Biochemist: The target is an RNA polymerase sigma factor 70 region 4 type 2 domain-containing protein from an unclassified Leifsonia: MDTVDKLTVRKAFATLPDRWRTVLWYSEVEGMGATEIAGKLDITPAAAAMLTYRARQGLRRAWHAAASD

The starting nanobody, numbered sequentially along its chain, is: QVQLVQSGGGLVQAGGSLRLSCAASVRISGLVGVGWYRQAPGKQRELVADISSGGRADYADSGKGRFTISRDNAKNTVYLQMNRLKPEDTAVYYCHALSLRGGGYDAWGQGTQVTVSS

A model of the two together, with the target as the first chain:
């Protein structure tokens, strides 16, 4: 049973601010932790962790909005 | 292709507890997040709880203080512990995975009925 959808996630991701897309790519695609991301963005690890958290929640919200459309 | 297989659920008296399980065919640490949604008859599906790839949990107000989302990375399973259940918690519960790998996708579990009798 195929319950997988690809279009909605791609649309949601495209709506996000550049900084959120960047950190999501590092964290979710490249598998980087907060310390590595902090180095890439020249911010603290605590700031990187918070930015990543906000970006993940932003993607979920954007996905939900796109899925409801 | 990702698959989410749910287990748990059933009939329980008000005040009781249930634990729902969602086993993934992929490593859950590689997902942006896994969430639990519920849908009661005649209502829209709503988010109950979410656990992100970083392990941080977030809860909707409806279950806050009563529900706990957790994960076991070794078993590729996410759990929803539901305590002090109320009749208004009666719904079909779905797990949902969100991923940016493989060009991005989301997937749903098959759903499980939770019925809370007064």
């Amino acid at each position: 049973m195929d319950t997988v959808d690809k279009l909605t996630v791609r649309k949601a991701f495209a709506t996000l601010p550049d900084r959120w897309r960047t950190v999501l790519w590092y964290s979710e695609v490249e598998g980087m932790g907060a310390t590595e991301i902090a180095g890439k963005l020249d911010i603290t690890p605590a700031a990187a962790a918070m930015l990543t958290y906000r970006a993940r929640q932003g993607l979920r919200r954007a996905w939900h909005a796109a899925a409801s459309d | 292709q990702v698959q989410l297989v749910q287990s748990g659920g059933g009939l329980v008296q008000a005040g009781g507890s249930l634990r729902l399980s969602c086993a993934a065919s992929v490593r859950i640490s590689g997902l942006v997040g896994v969430g639990w949604y519920r849908q009661a008859p005649g209502k829209q599906r709503e988010l109950v709880a979410d656990i992100s790839s970083g392990g941080r949990a977030d809860y909707a107000d409806s279950g806050k203080g009563r529900f706990t989302i957790s994960r076991d990375n070794a078993k590729n399973t996410v759990y929803l512990q539901m305590n002090r259940l109320k009749p208004e918690d009666t719904a079909v519960y779905y797990c949902h995975a969100l991923s940016l790998r493989g060009g991005g996708y989301d997937a749903w579990g098959q759903g499980t009925q939770v019925t809370v009798s007064s």

Structural biologist: Every structure and binding effect we discuss is computed rather than measured.

Biochemist: The first design pairs Ser53Ala in the binder's CDR2 with Gly102Leu in CDR3. What happens?

Structural biologist: Ser53 hydrogen-bonds to target Glu28 and Arg56, while Gly102 grazes target Lys6 and Arg10. Predicted binding is greatly reduced, and no reliable pose emerges. Losing the hydroxyl could be responsible, but so could the added bulk of leucine. The starting design remains the parent.

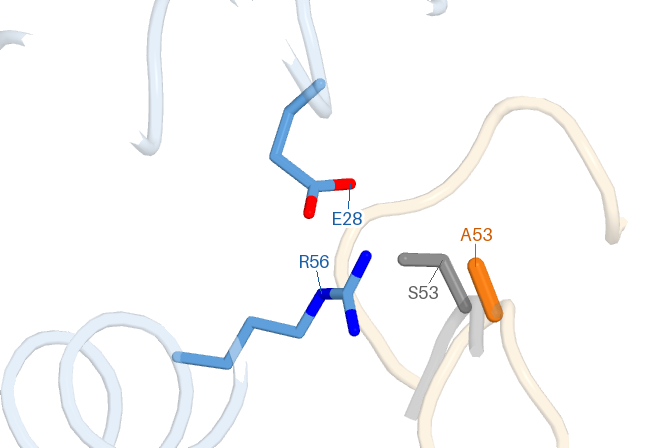
Ser53Ala on the parent's pose near target Glu28 and Arg56, with the old side chain gray, the new one orange and target residues blue. Dashes in these pictures mark polar contacts in a single prediction; some don't hold up in repeat predictions, and the text doesn't count them.

Biochemist: What about Leu98Tyr with Gly103Glu, both in CDR3?

Structural biologist: Leu98 rests against target Arg60 and Trp63, and the Gly103 backbone hydrogen-bonds to target Arg10. This is a much poorer predicted binder, with no dependable placement. Tyrosine may be too large, or the loop may need glycine's flexibility.

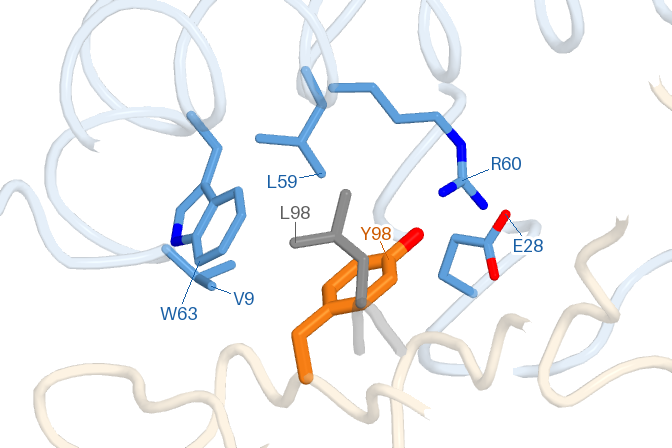
Leu98Tyr among target Val9, Glu28, Leu59, Arg60 and Trp63.

Biochemist: And Ile28Val in CDR1 with Arg56Asn in CDR2?

Structural biologist: Binder Ile28 has no consistent target contact, and binder Arg56 lies against target Tyr53. Predicted binding is improved, so this becomes the parent. Val28 stays off the interface and Asn56 still meets Tyr53, though binder Asp58 stops packing there. Removing positive charge near an arginine-rich target helix may help, but neither substitution is tested alone.

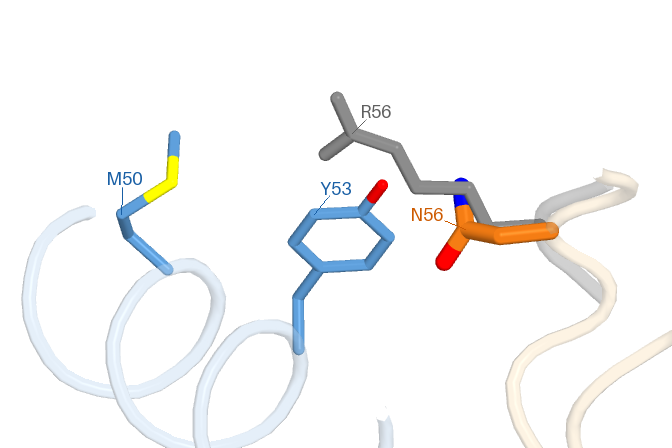
Binder Arg56Asn beside target Met50 and Tyr53.

Biochemist: How does that parent take Gly35Ala in CDR1 and Leu100Gln in CDR3?

Structural biologist: Gly35 makes no lasting contact, whereas Leu100 nestles among target Phe13, Leu24, Glu28 and Leu59. The pair is predicted to destabilize the complex severely. The nanobody adopts a different pose, with Ala35 brushing target Tyr53 and Gln100 brushing target Ala46 and Ala49. A polar amide probably suits leucine's largely hydrophobic pocket poorly, although Ala35 could contribute.

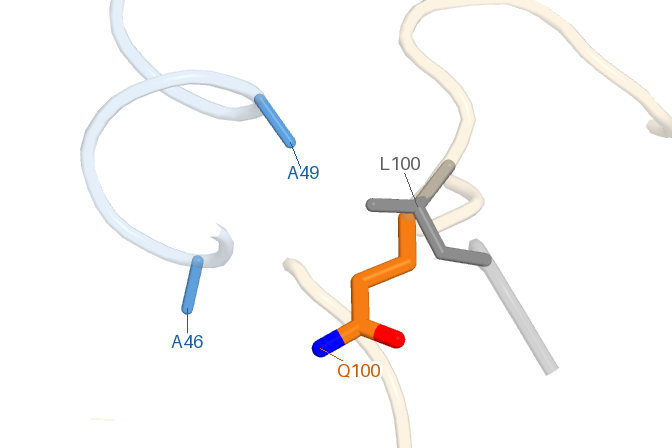
Leu100Gln near target Ala46 and Ala49, with the parent binder overlaid.

Biochemist: What comes of Val32Arg in CDR1 with Tyr105Phe in CDR3?

Structural biologist: Val32 sits against target Glu28, Arg56 and Leu59, and Tyr105 against target Lys6. The design underperforms badly in silico and yields no trustworthy pose. A long, charged side chain may not fit valine's niche beside a target arginine, though the missing tyrosine hydroxyl could also matter.

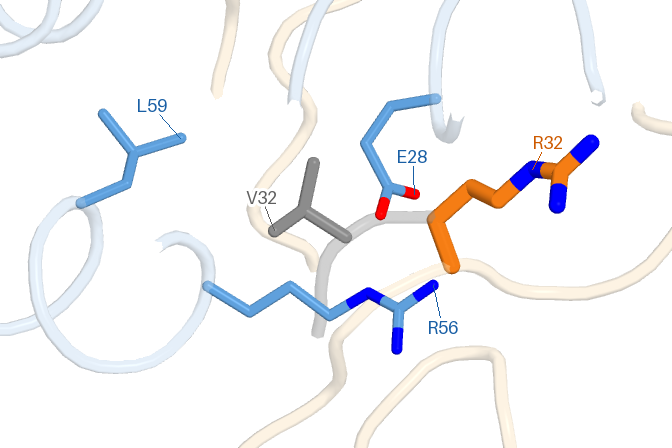
Val32Arg on the parent's pose, with target Glu28, Arg56 and Leu59.

Biochemist: Suppose it is Val32Thr, together with Leu98Arg?

Structural biologist: Val32 has those same neighbors, and Leu98 in this parent touches target Val9, Leu59, Arg60 and Trp63. The combination is predicted to be very harmful, leaving the pose uncertain. Threonine keeps valine's shape but adds polarity, while arginine brings charge to a greasy patch next to target Arg60. Either could be costly.

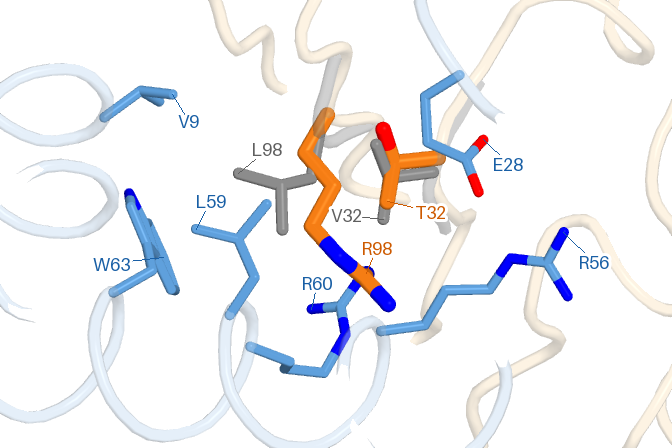
Leu98Arg and Val32Thr on the parent's pose, with target Val9, Glu28, Arg56, Leu59, Arg60 and Trp63.

Biochemist: How about Asp50Ser in CDR2 and Gly104Val in CDR3?

Structural biologist: Asp50 packs against target Arg60 and forms a salt bridge with it. Gly104 skims target Lys6, Val9 and Arg10. Predicted binding is sharply reduced, without a credible arrangement of the chains. Serine may be too short to reach Arg60, or branched valine may crowd the loop.

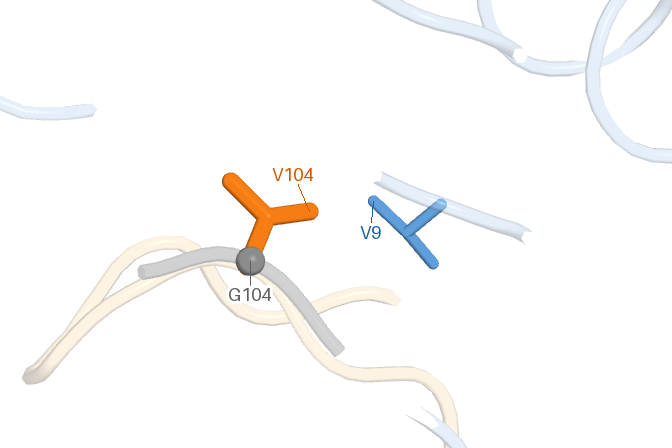
Gly104Val on the parent's pose beside target Val9.

Biochemist: What do Leu31Asn and Gly35Ser do in CDR1?

Structural biologist: Leu31 only grazes target Glu28, and Gly35 has no regular partner. The result is a far poorer predicted binder with no settled pose. Such sparse contacts don't explain it, though the loop's own shape may be involved.

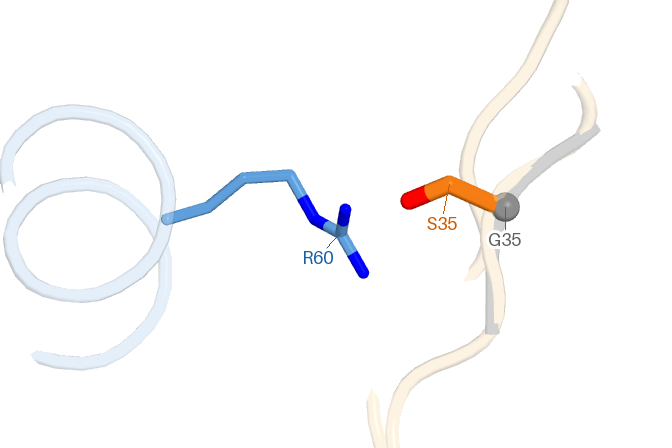
Gly35Ser on the parent's pose near target Arg60.

Biochemist: And Asp50Asn with Gly54Ser, both in CDR2?

Structural biologist: Asp50 holds its salt bridge to target Arg60, and Gly54 lightly touches target Arg56. This design outperforms the parent in silico and replaces it. Ser54 hydrogen-bonds to target Arg56, while Asn50 merely brushes Arg60 and binder Asp58 loses a hydrogen bond to target Gln57. The new hydroxyl is a plausible contributor, though the substitutions aren't separated. The salt bridge from position 50 appears dispensable here.

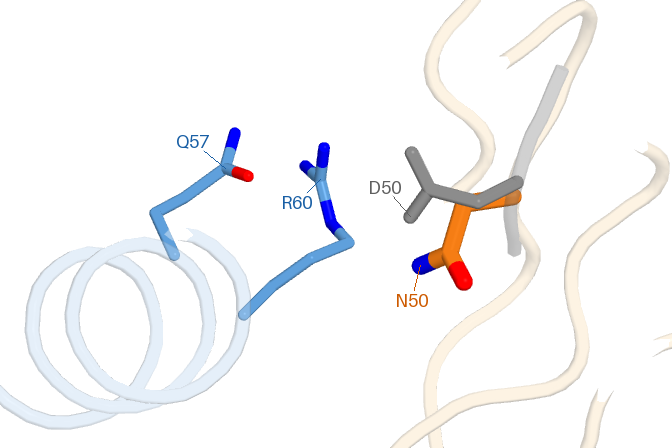
Asp50Asn beside target Gln57 and Arg60.

Biochemist: What does Val32Tyr do alone?

Structural biologist: Val32 still fits against target Glu28, Arg56 and Leu59. Tyrosine is predicted to destabilize the complex greatly, and no reliable pose remains. With only one substitution, the effect belongs to this position. The ring is probably too big for the niche.

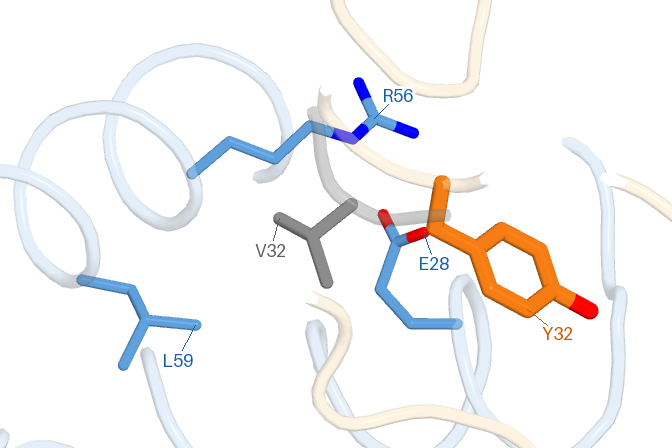
Val32Tyr on the parent's pose, with target Glu28, Arg56 and Leu59.

Biochemist: And Val32Tyr combined with Asn50Thr?

Structural biologist: The parent has Val32 in that niche and Asn50 just reaching target Arg60. Predicted binding is again drastically reduced, with the placement unresolved. Tyr32 does that by itself, so we learn little about threonine.

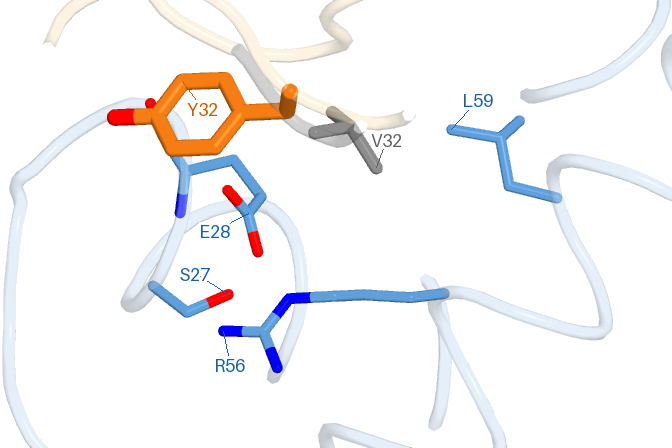
Val32Tyr on the parent's pose, with target Ser27, Glu28, Arg56 and Leu59.

Biochemist: What about Leu31Asn with Gly103Tyr?

Structural biologist: Leu31 skims target Glu28, and Gly103 makes its backbone hydrogen bond to target Arg10. Together they are predicted to be highly harmful, and the pose is undetermined. Both designs replacing Gly103 fare badly, which might reflect a backbone shape requiring glycine. However, both carrying Asn31 do too, so the cause stays open.

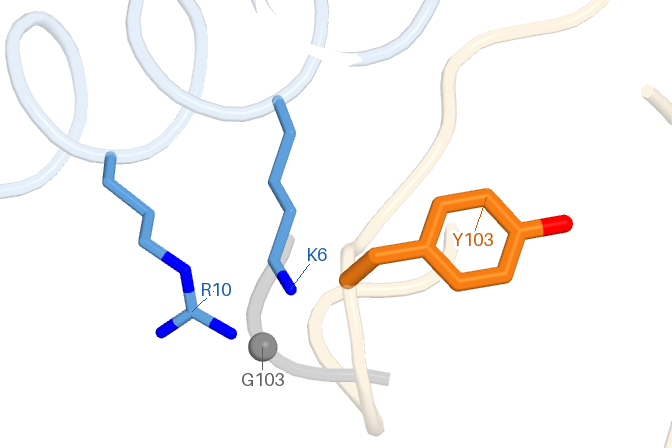
Gly103Tyr near target Lys6 and Arg10.

Biochemist: What happens with Gly33Phe in CDR1?

Structural biologist: Gly33 has no persistent contact with the target. The substitution is predicted to be helpful, and it is carried forward. Phe33 lies against target Arg56 and Arg60, and an aromatic face suits arginine's flat, positive head and aliphatic stem, so it probably fills unused space. Binder Asn50 gains a hydrogen bond to Arg60, and binder Tyr37 now touches target Trp63. Binder Asp58 trades its hydrogen bond to target Tyr53 for a salt bridge with Arg60.

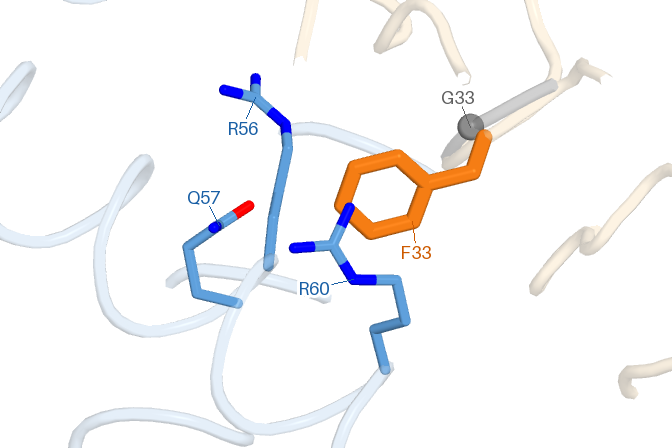
Gly33Phe with target Arg56, Gln57 and Arg60.

Biochemist: How does Phe33Glu fare alongside Tyr105Lys?

Structural biologist: Phe33 covers those two target arginines, and Tyr105 leans on target Val4 and Lys6. The design falls far short in silico, with no convincing pose. Glutamate complements arginine's charge but lacks the ring's packing surface, and lysine may be repelled by target Lys6. Their effects can't be separated.

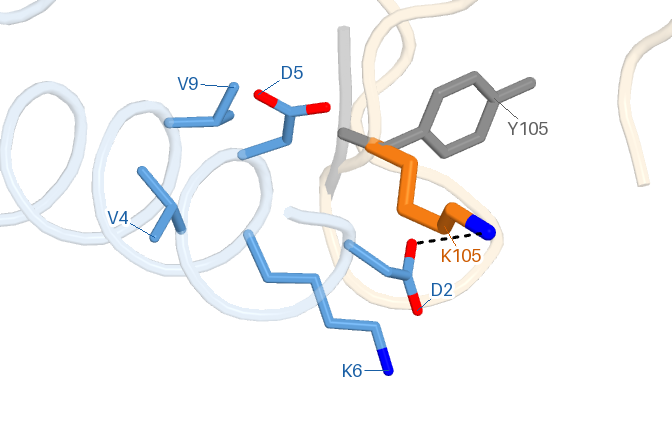
Tyr105Lys near target Asp2, Val4, Asp5, Lys6 and Val9.

Biochemist: And Ser53Arg with Asp58Asn in CDR2?

Structural biologist: Ser53 hydrogen-bonds to target Glu28 and Arg56, and Asp58 pairs with target Arg60. This is a poorer predicted binder. Arg53 packs and forms a salt bridge with Glu28 and hydrogen-bonds to the target Ser27 backbone, but it also approaches the like-charged target Arg56. Asn58 only grazes target Gln57, and binder Asn50 loses its bond to Arg60. Repulsion and the loosened hold on Arg60 probably outweigh the gains.

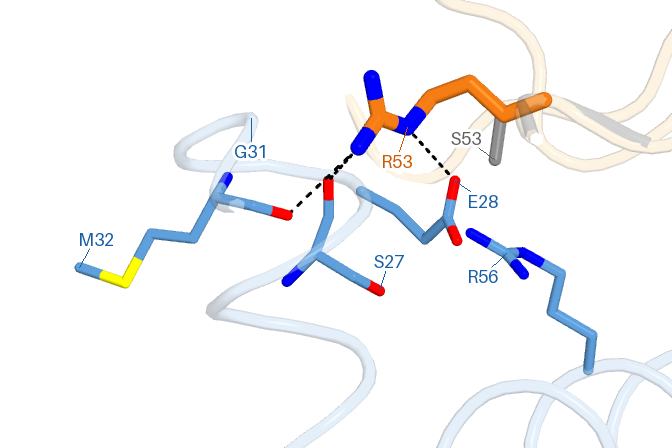
Ser53Arg with target Ser27, Glu28, Gly31, Met32 and Arg56.

Biochemist: What of Ser54Thr in CDR2 with Arg101Leu in CDR3?

Structural biologist: Ser54 hydrogen-bonds to target Arg56, and Arg101 to the backbone of target Glu28. Predicted binding is reduced by a wide margin. Thr54 keeps its bond, but Leu101 only brushes target Glu28 and Val29. Binder Asp58 switches from target Arg60 back to Tyr53, and binder Tyr37 leaves target Trp63. Leucine's side chain cannot hydrogen-bond, making it the likelier cause, though that is unproven.

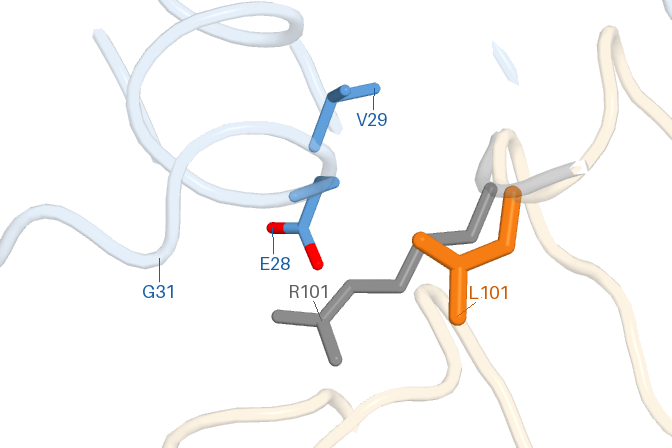
Arg101Leu beside target Glu28, Val29 and Gly31.

Biochemist: What does Asp58Glu do?

Structural biologist: Asp58 forms the salt bridge to target Arg60. Predicted binding is essentially unchanged, and the parent keeps aspartate. Glu58 preserves the bridge and adds hydrogen bonds to target Tyr53 and Gln57. Binder Leu98 gains contact with target Val9, while binder Tyr37 loses Trp63. Either acid seems adequate, and extra hydrogen bonds need not bring a net gain.

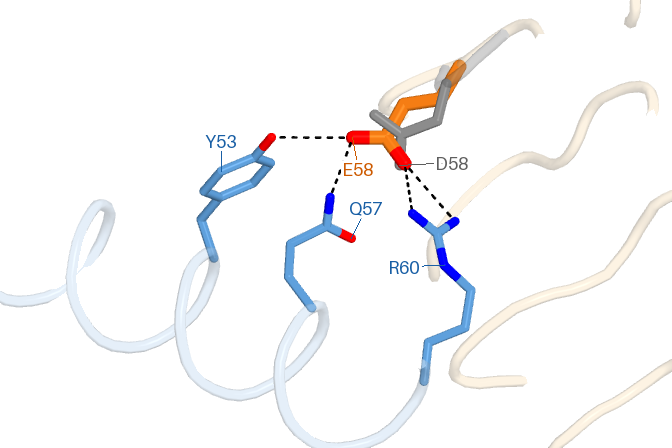
Asp58Glu with target Tyr53, Gln57 and Arg60.

Biochemist: And Ser52Gly in CDR2?

Structural biologist: Ser52 makes only glancing contact with target Arg56. The design underperforms in silico. Gly52 has no stable contact, and binder Asn50 loses its hydrogen bond to target Arg60, although binder Leu98 picks up target Val9. Serine may help hold CDR2 in shape, which glycine would loosen.

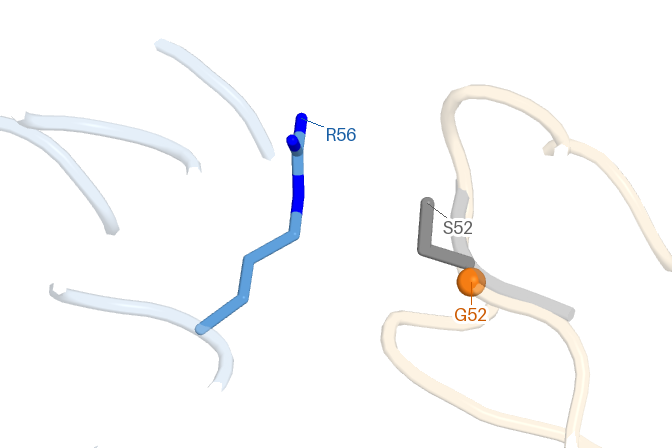
Ser52Gly near target Arg56.

Biochemist: Which design comes out best overall?

Structural biologist: The one carrying Ile28Val, Gly33Phe, Asp50Asn, Gly54Ser and Arg56Asn. It is a far better predicted binder than the start, with a confidently modelled interface: QVQLVQSGGGLVQAGGSLRLSCAASVRVSGLVFVGWYRQAPGKQRELVANISSSGNADYADSGKGRFTISRDNAKNTVYLQMNRLKPEDTAVYYCHALSLRGGGYDAWGQGTQVTVSS

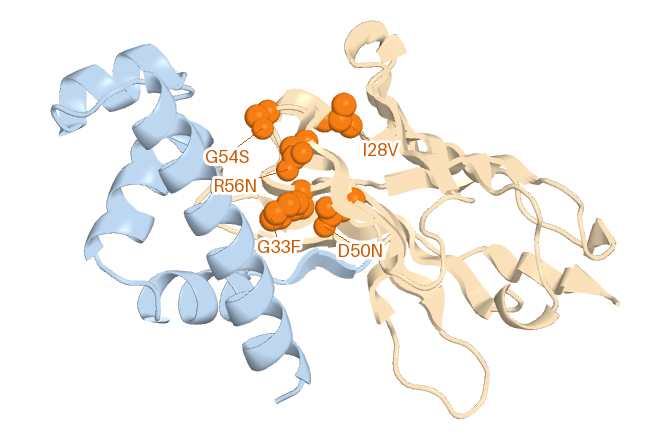
The final complex, with the target pale blue, the binder pale orange and side chains differing from the start as orange spheres.

Biochemist: So what does this target want from a binder?

Structural biologist: The predictions favor surrounding target Arg56 and Arg60 with an aromatic ring at binder position 33, small hydroxyl side chains at 53 and 54, asparagine at 50 and either acid at 58, with Ser52 retained nearby.

They also favor aliphatic packing from binder Val32 against target Glu28, Arg56 and Leu59, Leu98 against target Leu59 and Trp63, and Leu100 in the pocket by target Phe13 and Leu24. Binder Arg101 bonds to the target Glu28 backbone, Gly103 to target Arg10, and Tyr105 packs against target Val4 and Lys6. Binder Tyr37, His96, Asp106 and Trp108 gather around target Trp63, though none is varied.

The clearest things to avoid are tyrosine at binder position 32 and glycine at 52. Less certainly, since these come from paired substitutions, the predictions disfavor polar replacements for the packing leucines, positive charge beside the target's basic residues, and side chains on the CDR3 glycines.